# Antibody Fv variants against a Leptospira anti-sigma factor antagonist

Target sequence: MSGKERVVISLNYEVLNGDHENLRAFLNSHLEGSPSLVVLDLQEVQVLTSIALGALVAFANRLRSQGTRLETVNVSPKLLEIIKIVSLDQTLGIR

Starting Fv, with heavy (H:) and light (L:) chains each numbered sequentially: VH: EVQLVQSGAEVKKPGESLKISCKGSGYTFAYYSIGWVRQMPGKGLEWMGIIYLLNSFIRYSPSFQGQVTISADKSISTAYLQWSSLKASDTAMYYCARIDAGSIALNAFDYWGQGTLVTVSS VL: QSVLTQPPSVSGAPGQRVTISCTGSSSNTESFYDVHWYQQLPGTAPKLLIYGDDERPSGVPDRFSGSKSGTSASLAITGLQSEDEADYYCQSLLGRSAVHVFGGGTKLTVL

Predicted starting complex, target first:
Amino acid sequence: MSGKERVVISLNYEVLNGDHENLRAFLNSHLEGSPSLVVLDLQEVQVLTSIALGALVAFANRLRSQGTRLETVNVSPKLLEIIKIVSLDQTLGIR
Amino acid sequence: EVQLVQSGAEVKKPGESLKISCKGSGYTFAYYSIGWVRQMPGKGLEWMGIIYLLNSFIRYSPSFQGQVTISADKSISTAYLQWSSLKASDTAMYYCARIDAGSIALNAFDYWGQGTLVTVSS
Amino acid sequence: QSVLTQPPSVSGAPGQRVTISCTGSSSNTESFYDVHWYQQLPGTAPKLLIYGDDERPSGVPDRFSGSKSGTSASLAITGLQSEDEADYYCQSLLGRSAVHVFGGGTKLTVL
């Protein structure tokens, strides 16, 4: 029996602008229940640094290798344009 | 101390191939993008293309599509620009520059290499 | 054809204020994103001077400032100094095509 079917990870600047290793650990801590779907919620986020974006991409790739689905929601229009410009919208599962 | 160090100056003849390099240090190379910029003698800056290292996606300026090849080897933090057959009109300074592509306000070239002078003459 | 137009040259005396314009022209289906400015001192690589229309990187003096209104951006230099003599380029990203465009450059002469 799995722990959770669906996990929502709400991101904010305290987590995103902190130490890269702490961000990675924060993201990975949500996988302990072996969820089938992970949802990244960017409602509180208007910009991402390359370091934060890199951590999110690494997390997305880890989920893909494990067969776990990823969705990213509440992405601001301006941030969505940037993600599409760098061709990461499919990788991050933008909804 | 972000640094981009480019390979040395080149003197070549028309028809020869060339691959120049740009090595990044002082940051996580794979999280940023590397753009290439040409400056012909006495002229302005021309964007040639970019490699987004997060996904290895490459985008060329329409003016340079099919004229050069952009690539990278992330294991040695190095981006490349290469020609299969140089022309005299390829004589120019070539810069690599880093882009933080994660922010709308930061699609700027924030750090630049020192440049590689390529001279192509008969 | 999408271009960023700059005057070829501007000049000013020490202590004066100069401005350099950067005016975008693009197709009806695309517009330029934020404008960035670069300084290229003689014989050197370009250096980021202003990003995001009006932000200064660490180490850039506050006498350099940027602004943007509509399709036109401006770099202002106050308290002009002889070491400001350089070429200045604006640059932006075209929206949907994701093409980076540099302006033609402006040579600043300090009289």

Every structure and binding effect here is computed rather than measured.

## Round 1: H:F57W/L:Y33M

Is H:F57W/L:Y33M an improvement over the starting Fv? No, predicted binding is on par, so the start remains the working design.

In CDR-H2, H:W57 keeps contact with target S87 and also reaches V86. In CDR-L1, L:Y33 hydrogen-bonds to target E81 and lies against I82 and I85, whereas methionine retains only I82. Elsewhere, L:D34 gains a salt bridge to target K78, and H:R59 loses its hydrogen bond to the target I85 backbone. These changes may cancel.

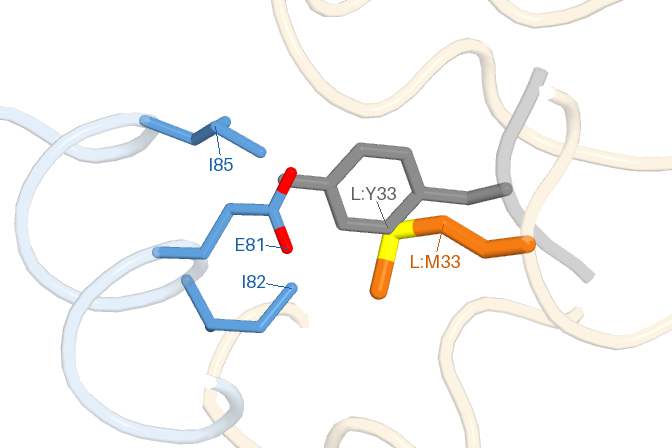
L:Y33M beside target E81, I82 and I85, with the old side chain gray, the new one orange and target residues blue. Throughout, dashed lines are the polar contacts of just the one model drawn; some don't hold up in repeat predictions, and the text doesn't count them.

## Round 2: H:I99N

Should we expect H:I99N to leave binding intact, or change it? Leave it intact, by prediction, and the working design stands.

Neither side chain at this CDR-H3 position steadily touches the target, which may be why added polarity matters little.

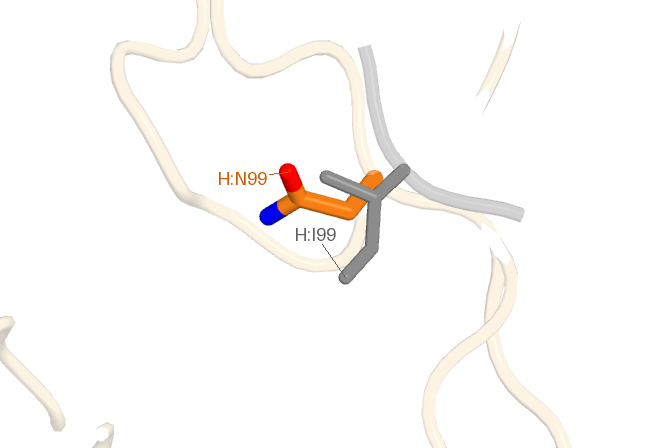
H:I99N, with no target residue near enough to draw.

## Round 3: L:L93Y

Does L:L93Y make the binder less sticky? Yes, it is predicted to be far less sticky, so leucine stays.

L:L93 in CDR-L3 rests against target I85, on a helix. The variant cannot be placed reliably, but tyrosine may be too bulky for that space.

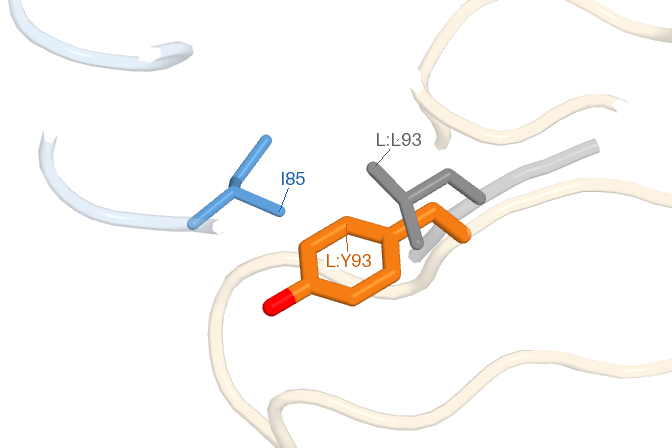
L:L93Y beside target I85.

## Round 4: L:Y33V

Is L:Y33V likely to gain or lose affinity? It is expected to lose affinity and is set aside.

Its binding geometry is uncertain. Short, branched valine probably cannot cover target E81, I82 and I85 as tyrosine does. The longer methionine is tolerated in round 1, though alongside another replacement.

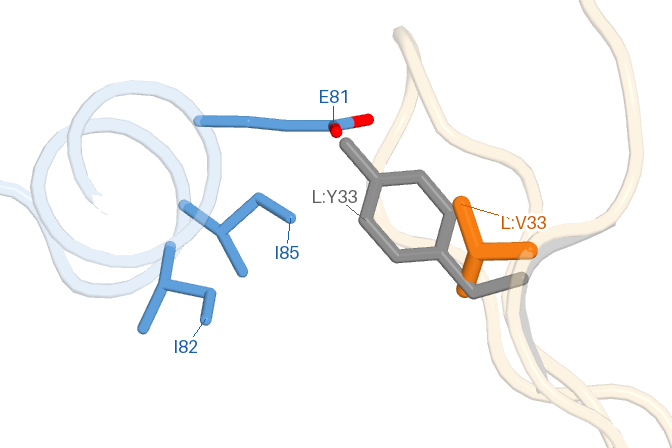
L:Y33V near target E81, I82 and I85.

## Round 5: H:I104V

Does H:I104V improve on the working design? No, modelled binding is about equal, and isoleucine remains.

Shortening this CDR-H3 side chain gives up contact with target K78 but preserves the hydrophobic contact with I82. The extra reach appears to add little.

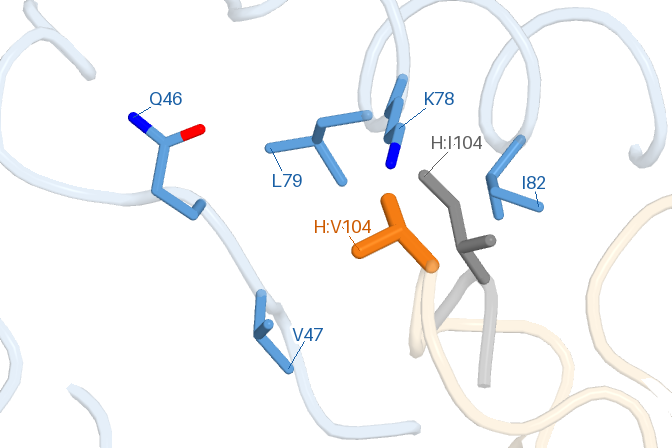
H:I104V near target V47, K78 and I82.

## Round 6: H:Y52N

Will H:Y52N preserve binding or alter it? The prediction is a large change for the worse, so tyrosine stays.

H:Y52 in CDR-H2 presses against target V86. No dependable structure emerges for the variant, but small, polar asparagine is plausibly poor cover for a nonpolar side chain.

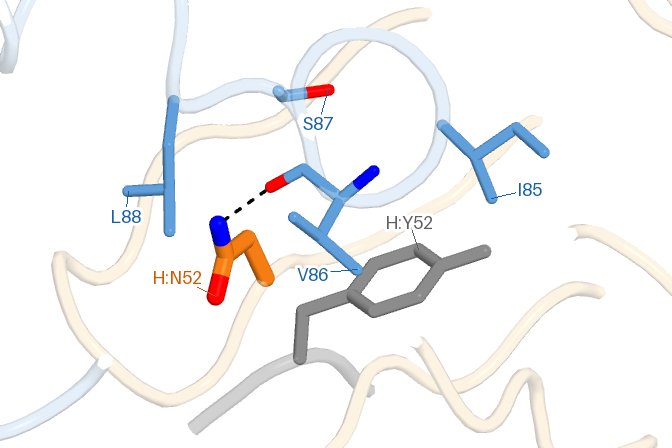
H:Y52N near target I85, V86, S87 and L88.

## Round 7: H:Y31T/H:Y52M

With H:Y31T/H:Y52M, does the binder hold less tightly? Yes, computed binding weakens, and the pair is dropped.

H:Y31 in CDR-H1 hydrogen-bonds to target H20 and lies against G54, while H:Y52 covers target V86. Removing both rings probably reduces that coverage. The new contacts are uncertain, and neither replacement can be blamed alone.

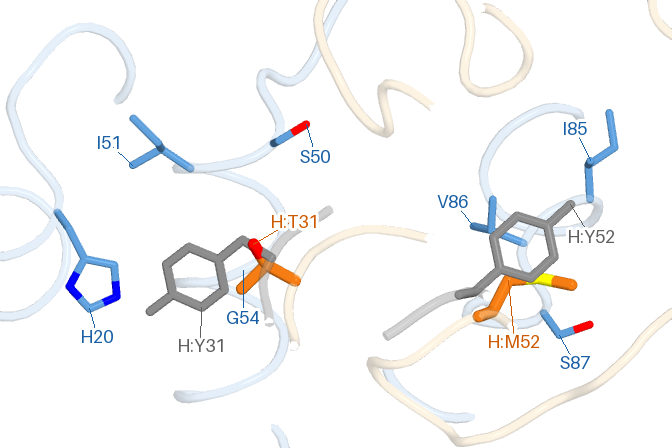
H:Y31T/H:Y52M near target H20, G54 and V86.

## Round 8: H:Y52D/H:D100L

Should affinity rise or fall with H:Y52D/H:D100L? It is predicted to fall steeply, so neither is kept.

H:D100 in CDR-H3 hydrogen-bonds to the backbone and side chain of target S50, which leucine's side chain cannot do. H:D52 would also put a charge by nonpolar target V86. Either could hurt, though the variant's placement is unresolved.

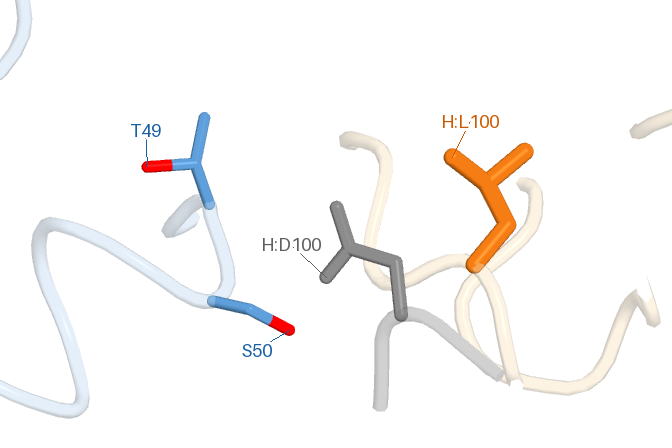
H:D100L near target T49 and S50, with the variant overlaid on the earlier design's pose.

## Round 9: L:G95R

Is L:G95R an improvement over the working design? Yes, predicted binding improves, and the replacement is carried forward.

Glycine at this CDR-L3 position only grazes target I85. Arginine supplies a long, positive side chain that forms a salt bridge with target E81, the likely source of the gain.

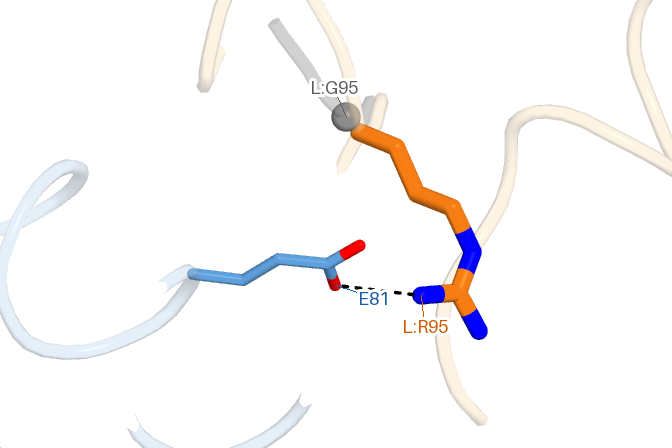
L:G95R beside target E81.

## Round 10: H:Y31R

Should we expect H:Y31R to leave binding intact, or change it? Expect a change for the worse, so tyrosine remains.

H:Y31 now lies across target H20, I51 and G54. Arginine touches target G54 and hydrogen-bonds to its backbone, but gives up I51 and the hydrogen bond to H20. The H:G102 backbone also loses its hydrogen bond to target S50. A flat ring seems to suit this surface better.

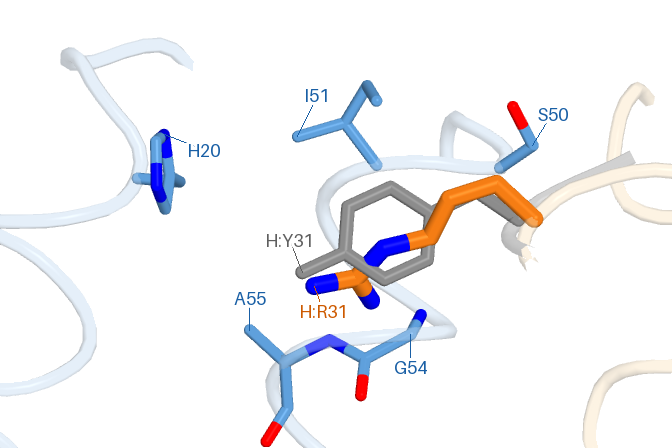
H:Y31R near target H20, I51 and G54.

## Round 11: H:L54N

Does the binder become less sticky with H:L54N? Yes, far less in the prediction, and leucine is retained.

H:L54 in CDR-H2 nestles against target L53 and L88. The variant's contacts cannot be trusted, but burying an amide among leucines would probably cost hydrogen bonds to water without replacing them.

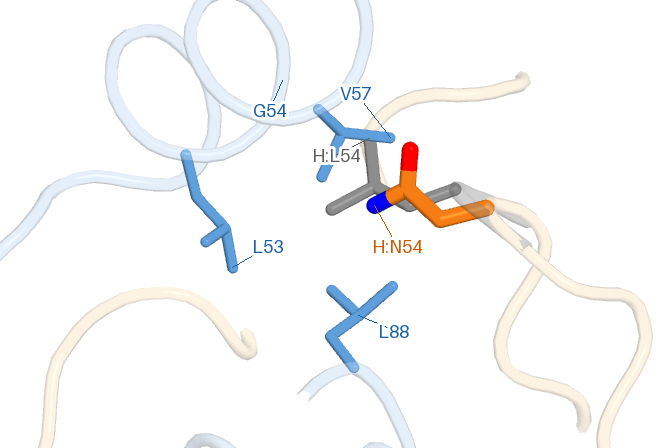
H:L54N near target L53, V57 and L88.

## Round 12: H:Y52R

Is H:Y52R likely to gain or lose affinity? A large loss is predicted, leaving the working design unchanged.

With no reliable structure, we can only infer that charge suits target V86 poorly. Variants with asparagine, aspartate or arginine here all fare far worse. The pair containing methionine suffers less, consistent with a preference for hydrophobic bulk.

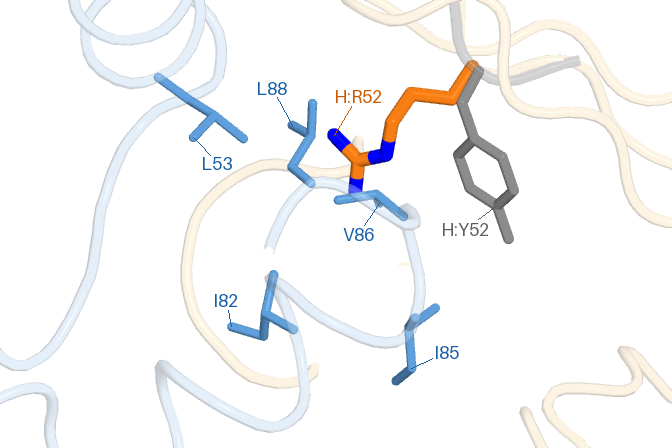
H:Y52R near target I85, V86 and L88, with the variant overlaid on the earlier design's pose.

## Round 13: H:N107F

Does H:N107F improve on the working design? Yes, modelled binding is stronger, and it joins L:G95R.

Asparagine at this CDR-H3 position makes no lasting target contact. Phenylalanine reaches target I82, I85 and V86, while neighbouring H:L106 gains contact with target K78. Burying more of this helix's hydrophobic face probably explains the benefit.

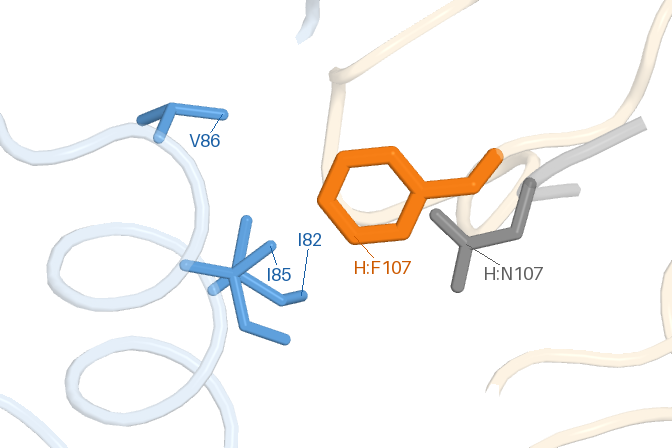
H:N107F beside target I82, I85 and V86.

## Round 14: H:F57I/L:A98G

Will H:F57I/L:A98G preserve binding or alter it? Computed binding worsens, so the pair is set aside.

H:I57 still touches target S87, and H:L54 gains contact with target V57, but L:G98 lacks the methyl group that meets target I85. That gap, a more flexible CDR-L3 or the missing ring could each contribute.

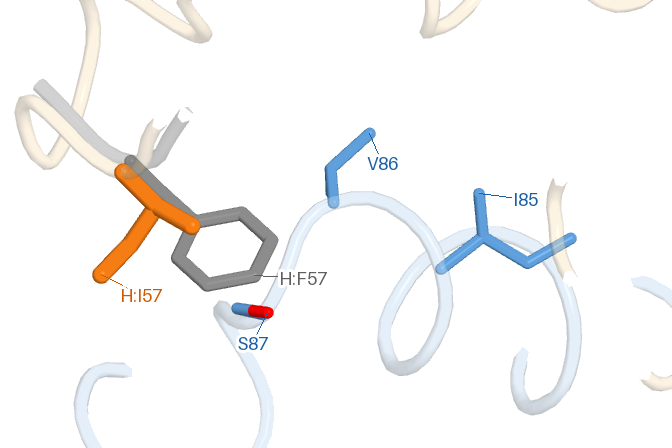
H:F57I near target I85, V86 and S87.

## Round 15: H:Y31Q/H:F57L

Does H:Y31Q/H:F57L loosen the binder's grip? Yes, a weaker grip is predicted, and both rings stay.

H:Q31 loses the hydrogen bond to target H20 and only brushes that surface. H:L57 likewise skims target S87, where phenylalanine rests. H:L54 also parts from target L88, and H:L106 from target K78, suggesting looser packing beyond the replaced positions.

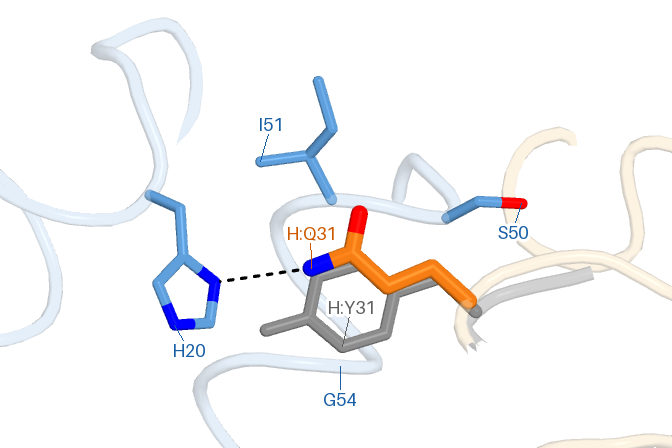
H:Y31Q near target H20, S50, I51 and G54.

## Round 16: H:D100E

Should affinity rise or fall with H:D100E? Probably neither: predicted affinity holds, and aspartate stays.

Both acids hydrogen-bond to the target S50 side chain. Glutamate adds packing and a backbone hydrogen bond there, perhaps offset by the cost of ordering a longer side chain.

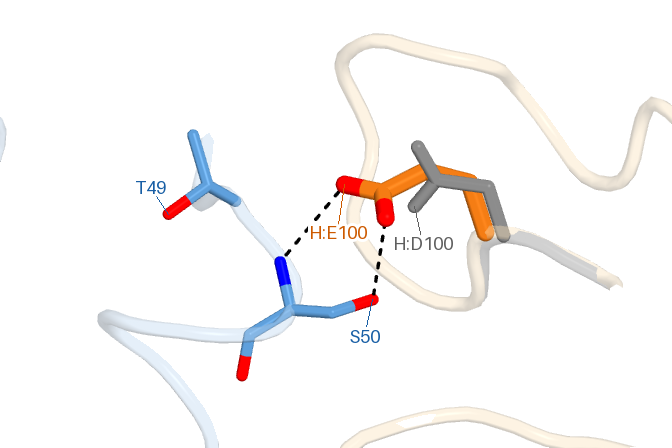
H:D100E beside target T49 and S50.

## Round 17: H:R59L/H:S103L

Is H:R59L/H:S103L an improvement? No, it is a predicted step backward and is not kept.

H:R59 hydrogen-bonds to the target I85 backbone, while H:S103 in CDR-H3 touches target V47 and hydrogen-bonds to the L48 backbone in the same loop. Neither leucine maintains target contact, and L:L93 loses target I85. These backbone groups seem to favor polar partners, though the two effects cannot be separated.

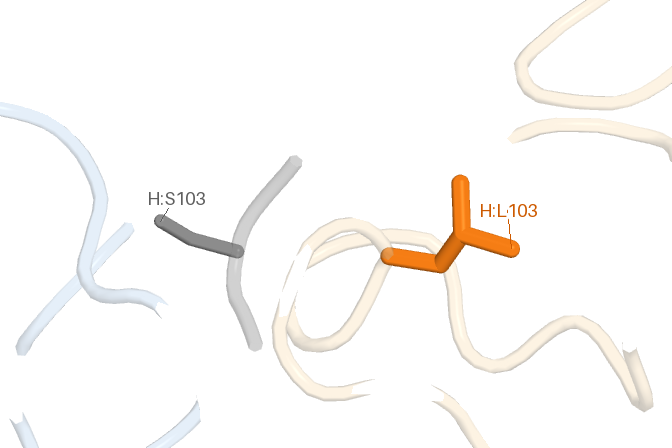
H:S103L, with the old binder overlaid on the new pose and no target residue near enough to draw.

## Round 18: H:N55S/L:Y33F

Should we expect H:N55S/L:Y33F to leave binding intact, or change it? Expect a large change for the better, and both enter the working design.

In CDR-H2, H:S55 keeps the hydrogen bond to the target V86 backbone and the contact with L88, but trades the S87 backbone bond for packing. L:F33 still lies against target E81 and I85 without tyrosine's hydrogen bond, and H:L54 gains target V57. A snugger fit is possible, but the contacts do not explain so large a gain, and neither replacement can take sole credit.

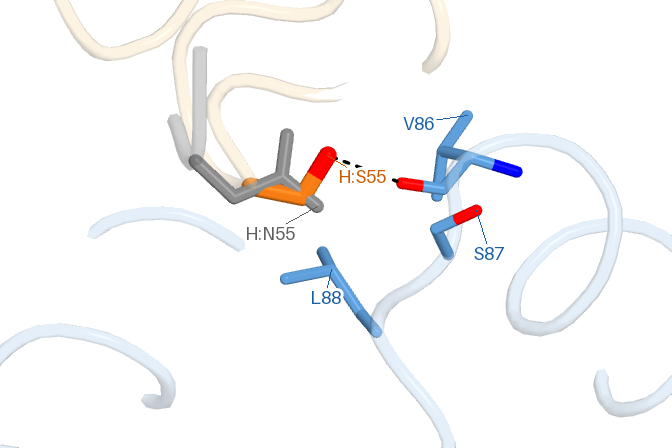
H:N55S beside target V86, S87 and L88.

## The resulting design

The best design overall carries H:N55S/H:N107F/L:Y33F/L:G95R and is predicted to bind far better than the start, with a confidently modelled interface.

Its sequence: VH: EVQLVQSGAEVKKPGESLKISCKGSGYTFAYYSIGWVRQMPGKGLEWMGIIYLLSSFIRYSPSFQGQVTISADKSISTAYLQWSSLKASDTAMYYCARIDAGSIALFAFDYWGQGTLVTVSS VL: QSVLTQPPSVSGAPGQRVTISCTGSSSNTESFFDVHWYQQLPGTAPKLLIYGDDERPSGVPDRFSGSKSGTSASLAITGLQSEDEADYYCQSLLRRSAVHVFGGGTKLTVL

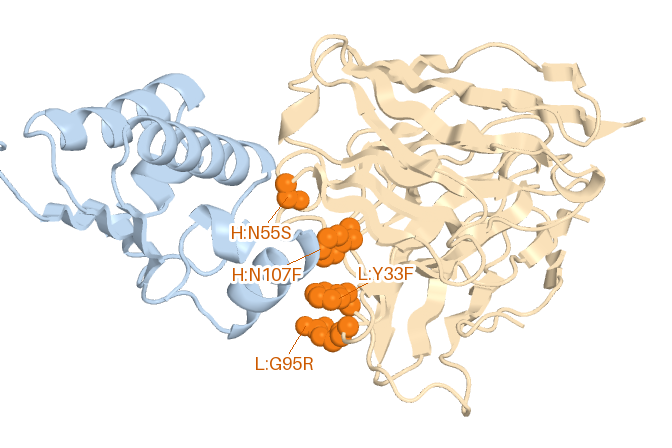
The whole final complex, with the target pale blue, the binder pale orange and side chains that differ from the start as orange spheres.

## What this target wants

The predictions favor hydrophobic cover for target I82, I85 and V86: rings at H:52, H:107 and L:33, with leucine at L:93 and probably alanine at L:98. Leucine at H:54 extends that cover to target L53, V57 and L88.

Around this patch, they favor arginine at L:95 for target E81, tyrosine at H:31 for target H20, and either acid at H:100 for target S50. H:S55, H:R59 and H:S103 hydrogen-bond to the target backbone, though each is tested only in a pair.

They argue against small polar or charged residues at H:52, asparagine at H:54, tyrosine at L:93, valine at L:33 and losing the ring at H:31.